The target was SPRY domain-containing SOCS box protein 3.

Target sequence: MFSVRFCGKSRRSRCKKMAAQKHPLQYGSEDHWTWNKYDKSHEVKLYGMRNMTAHFHPNWSNGTAGVRGTRILNYGSYYWEIKISQRIFGTSMMFGIGTKRTRLHVDAFVNMLGEDDQSWGLSHKGLLWHNGKWRQYTKPFRENEATTIGLLFDWKSGTLTYLKDGLNLGVAFTGINKVEEDLYPVICSTAAKTEMTLGVTRRAFVDLQDRCREVIVHQIQDENEVDNLPLPNKIKCYIKEALP

Starting minibinder sequence: QELERARRHFQAQQRQEKAQLLRQFLQQNGGNPSEAERREFLQQLEQENQADLQNFMRLEQQDLERRRAQ

All structures and binding effects described here were computed rather than measured, and should be read as predictions.

## Round 1: E48Q and D52I

Together, the binder substitutions E48Q and D52I were predicted to strongly disfavor complex formation. In the second helix, E48 had formed a salt bridge with target K125, while D52 had rested against target F89 and hydrogen-bonded to the backbone of target G90. The variant could not be placed reliably on the target. One or both carboxylates probably helped anchor the helix, although their effects were not separated. The starting sequence remained the working design.

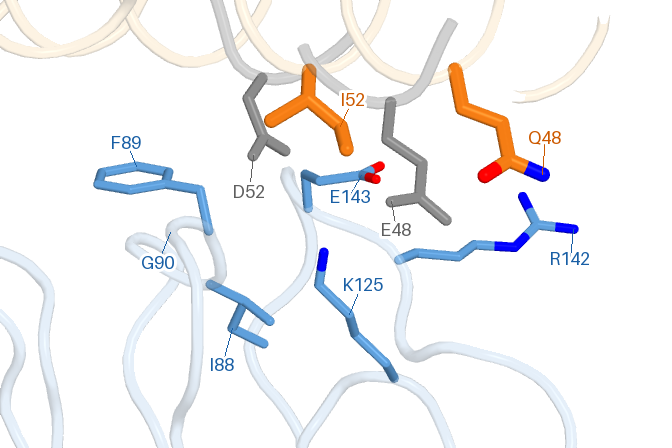
E48Q and D52I near target F89, G90, K125 and E143, with old side chains in gray, new ones in orange and target residues in blue. Only one of the repeated predictions is pictured each time, with dashes for its possible hydrogen bonds; only those that persist from model to model count as bonds in the text.

## Round 2: H9Q

Following H9Q, the modeled complex showed improved binding. Histidine and glutamine at this first-helix position both lay against target W60 and hydrogen-bonded to it, so the contacts did not explain the gain. H9Q entered the working design.

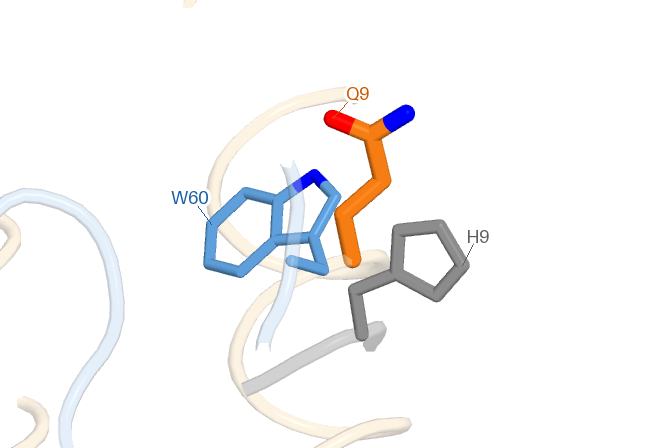
H9Q beside target W60.

## Round 3: Q13E and Q16R

Modeling Q13E with Q16R suggested better binding to the target. In the first helix, E13 kept the glutamine's contact with target S61 and added hydrogen bonds to the backbones of target S61 and A192. Position 16 exchanged packing against target F109 for hydrogen bonds to target N62 and the S61 backbone. A carboxylate acceptor and a guanidinium donor plausibly suited the exposed polar groups of these loops, but neither could be credited alone. Both were carried forward.

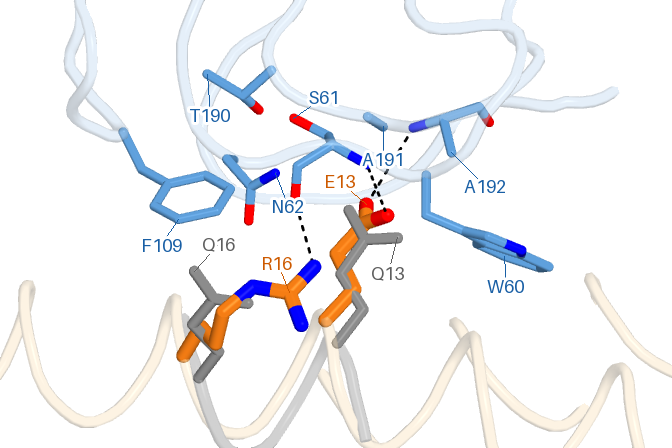
Q13E and Q16R among target S61, N62, F109 and A192.

## Round 4: N55V

Variant N55V was predicted to preserve affinity. Valine at this second-helix position still touched target F89 and E143 but lacked the asparagine's hydrogen bonds to the backbones of target Q86 and E143. Either those bonds contributed little or nonpolar packing made up for them. N55 was retained.

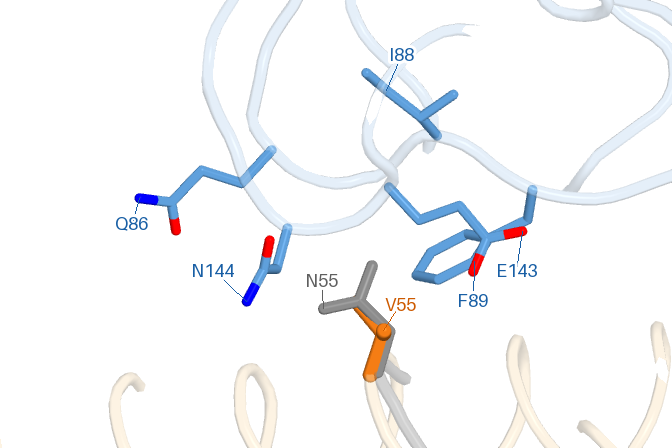
N55V near target Q86, F89 and E143.

## Round 5: Q44R

Next came Q44R, which left predicted binding alone. Neither side chain made a persistent target contact from this second-helix site, so the added positive charge apparently found no partner. The substitution was not kept.

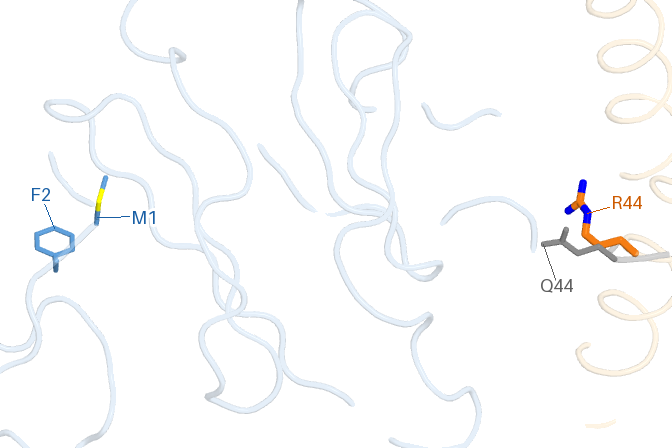
Q44R with target M1 and F2.

## Round 6: Q24H

Q24H likely left complex formation unaffected in the model. Q24, in the first helix, had only grazed target F109 and V110, and histidine made no lasting contact, so there was probably little to lose. The working design kept glutamine.

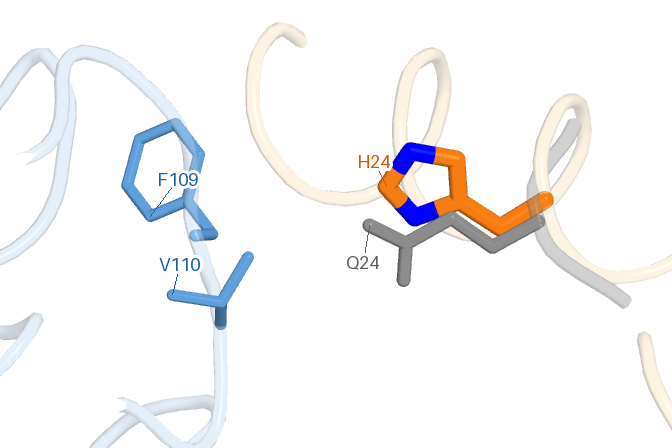
Q24H near target F109 and V110.

## Round 7: A51K

Following A51K, the complex showed essentially unchanged predicted binding. Lysine reached from the second helix to lie against target E143, which alanine had only brushed. Despite the opposite charges, no salt bridge appeared, which may explain the lack of benefit. A51 stayed.

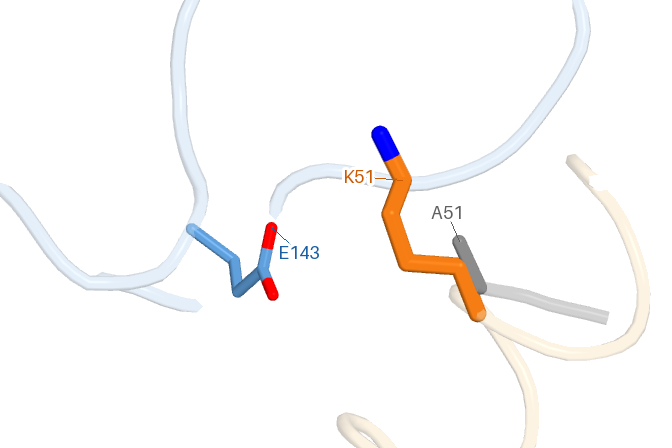
A51K beside target E143.

## Round 8: Q44M

Modeling Q44M suggested unchanged binding to the target. Like glutamine and arginine before it, the nonpolar methionine found no stable contact, consistent with position 44 lying outside the interface. It was not adopted.

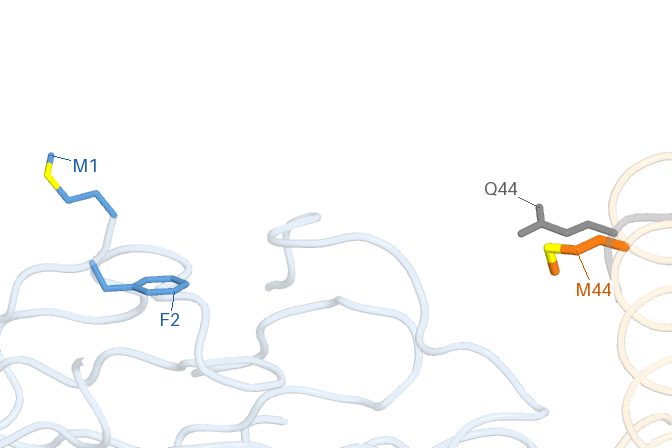
Q44M with target M1 and F2.

## Round 9: R16S

Variant R16S was predicted to lower affinity. Serine lost the arginine's hydrogen bonds to target N62 and the S61 backbone, and only skimmed target F109. Binder N55 also lost its bond to the backbone of target Q86. Position 16 thus seemed to need a donor long enough to reach the target loop, and R16 was retained.

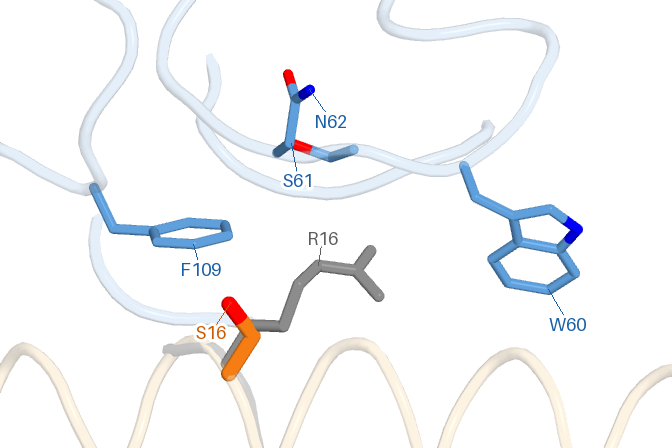
R16S near target S61, N62 and F109.

## Round 10: Q20S

The next substitution was Q20S, which improved predicted binding. In the first helix, serine gave up contact with target A108 but preserved both the packing against target F109 and the hydrogen bond to its backbone. Elsewhere, binder Q24 gained a bond to that same backbone and binder L59 gained contact with target F89, while binder N55 lost its bond to target Q86. The shorter side chain may have let the helices settle more favorably against the loops. Q20S joined the working design.

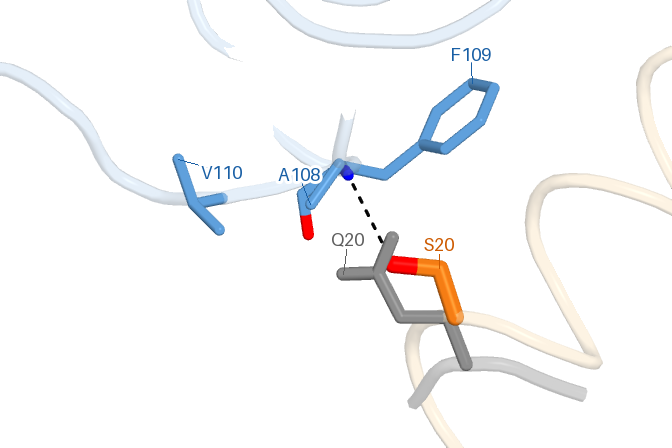
Q20S beside target A108, F109 and V110.

## Round 11: F10M and L59N

Together, F10M and L59N were predicted to strongly disfavor complex formation. F10, in the first helix, had lain against target W60 and F89, and L59, in the second, against target Q86, R87 and F89. No reliable bound arrangement emerged for the variant. Removing an aromatic ring and introducing a polar amide may have disrupted the packing around target F89, but the share of each was unknown. Both were discarded.

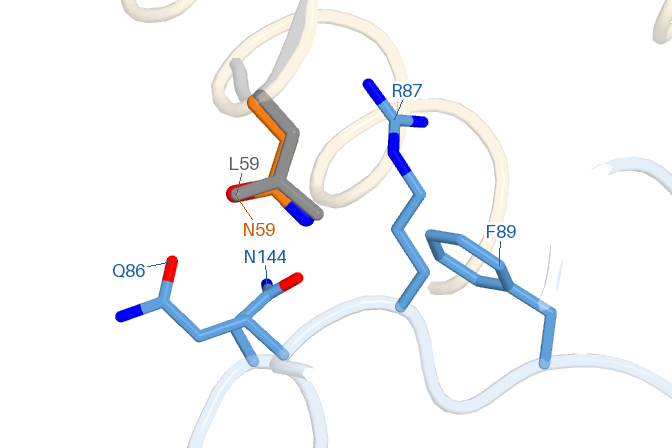
L59N, overlaid on the earlier design's pose, near target Q86, R87, F89 and N144.

## Round 12: Q9T

Following Q9T, the modeled complex showed greatly impaired binding. Q9 by this stage touched target W60 without a hydrogen bond, and threonine did the same, so the contacts left the loss unexplained. A short, β-branched residue may have fitted the helix or the indole surface less well than glutamine or histidine. Q9 was kept.

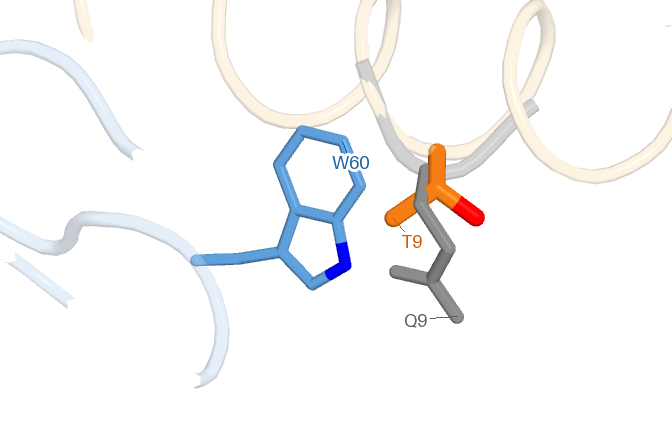
Q9T beside target W60.

## Round 13: N55V

Modeling N55V again, now alongside S20, suggested unchanged binding. Valine lost a hydrogen bond to target E143, stayed in contact with that residue and added packing against target F89. Polar and nonpolar contacts appeared roughly interchangeable here, and the working design kept N55.

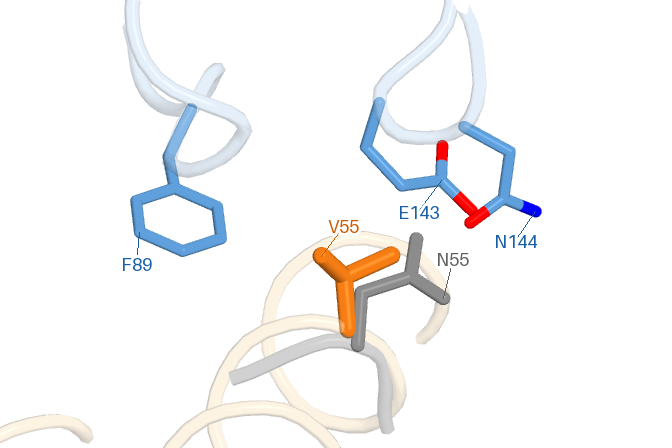
N55V near target F89, E143 and N144.

## Round 14: Q50A

Variant Q50A was computed to be affinity-preserving. Neither residue engaged the target consistently from this second-helix site, so trimming the side chain presumably took nothing from the interface. Q50 remained.

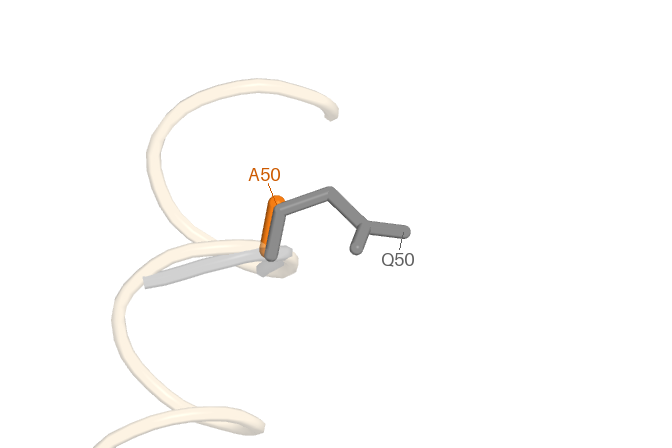
Q50A, with no target residue close enough to be drawn.

## Round 15: L59A

Next came L59A, which left predicted binding about the same. Alanine still touched target R87 but no longer reached Q86 or F89, and binder E17 lost contact with target G90. The leucine's bulk therefore seemed dispensable. By inference, the loss in round 11 arose from F10M, from asparagine specifically at position 59, or from their combination. L59 was retained.

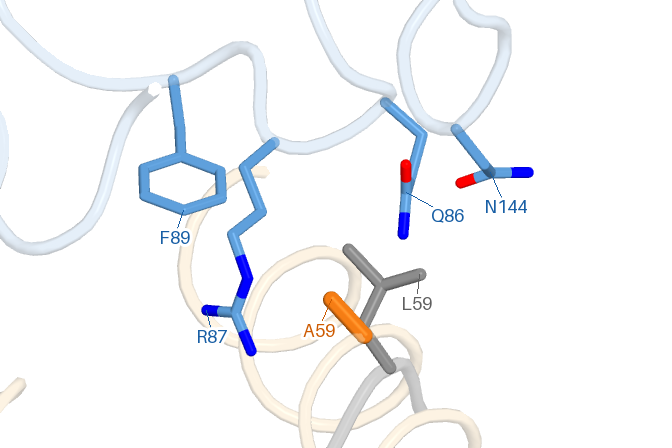
L59A near target Q86, R87, F89 and N144.

## Round 16: F56M

F56M likely disfavored complex formation, according to the model. From the second helix, phenylalanine had contacted both target W60 and F89, whereas methionine reached only F89. A broad, rigid ring probably spanned the two aromatic residues better than a flexible chain. The working design kept F56.

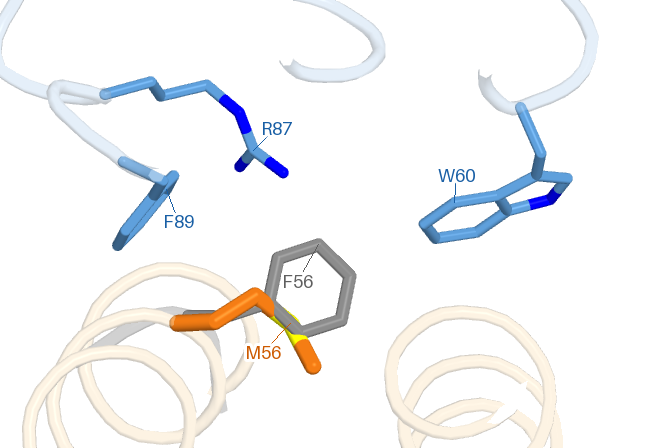
F56M near target W60, R87 and F89.

## What the predictions favored

The best design overall was the working design from round 10, which carried H9Q, Q13E, Q16R and Q20S and was predicted to bind far better than the starting sequence.

Final sequence: QELERARRQFQAEQRREKASLLRQFLQQNGGNPSEAERREFLQQLEQENQADLQNFMRLEQQDLERRRAQ

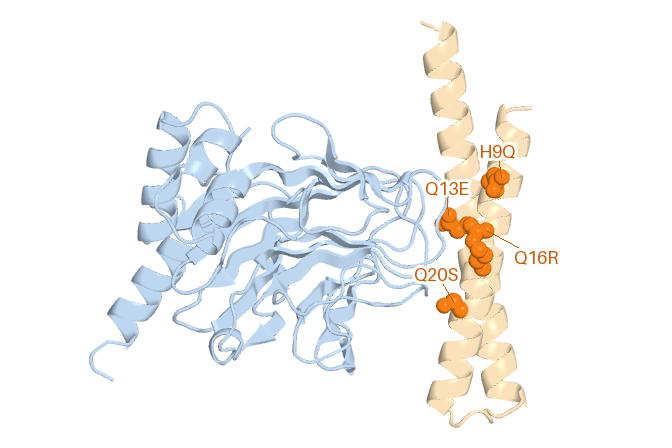
The final complex, with the target in pale blue, the binder in pale orange and side chains that differ from the start as orange spheres.

The predictions favored a binder that met the target's loops with aromatic packing and well-placed polar groups. Binder F10 and F56 each contacted target W60 and F89, with direct support for an aromatic ring at position 56 and only indirect support at position 10. At binder position 9, beside target W60, glutamine was preferred to histidine and greatly preferred to threonine.

Along the first helix, the favored residues hydrogen-bonded to the target backbone: glutamate at 13 together with the long arginine at 16 near target S61, and a small serine at 20 against target F109. Binder E17 bonded to target T91, and binder E60 and D63 formed salt bridges with target R87, although none of the three was varied.

The predictions argued against threonine at binder position 9, serine at 16 and methionine at 56, and against the pairs E48Q with D52I and F10M with L59N. Keeping the acids at 48 and 52, facing target K125 and G90, was therefore the safer course. Binder positions 24, 44, 50, 51 and 55 tolerated the substitutions tried, as position 59 tolerated alanine, but none of these changes offered a predicted gain.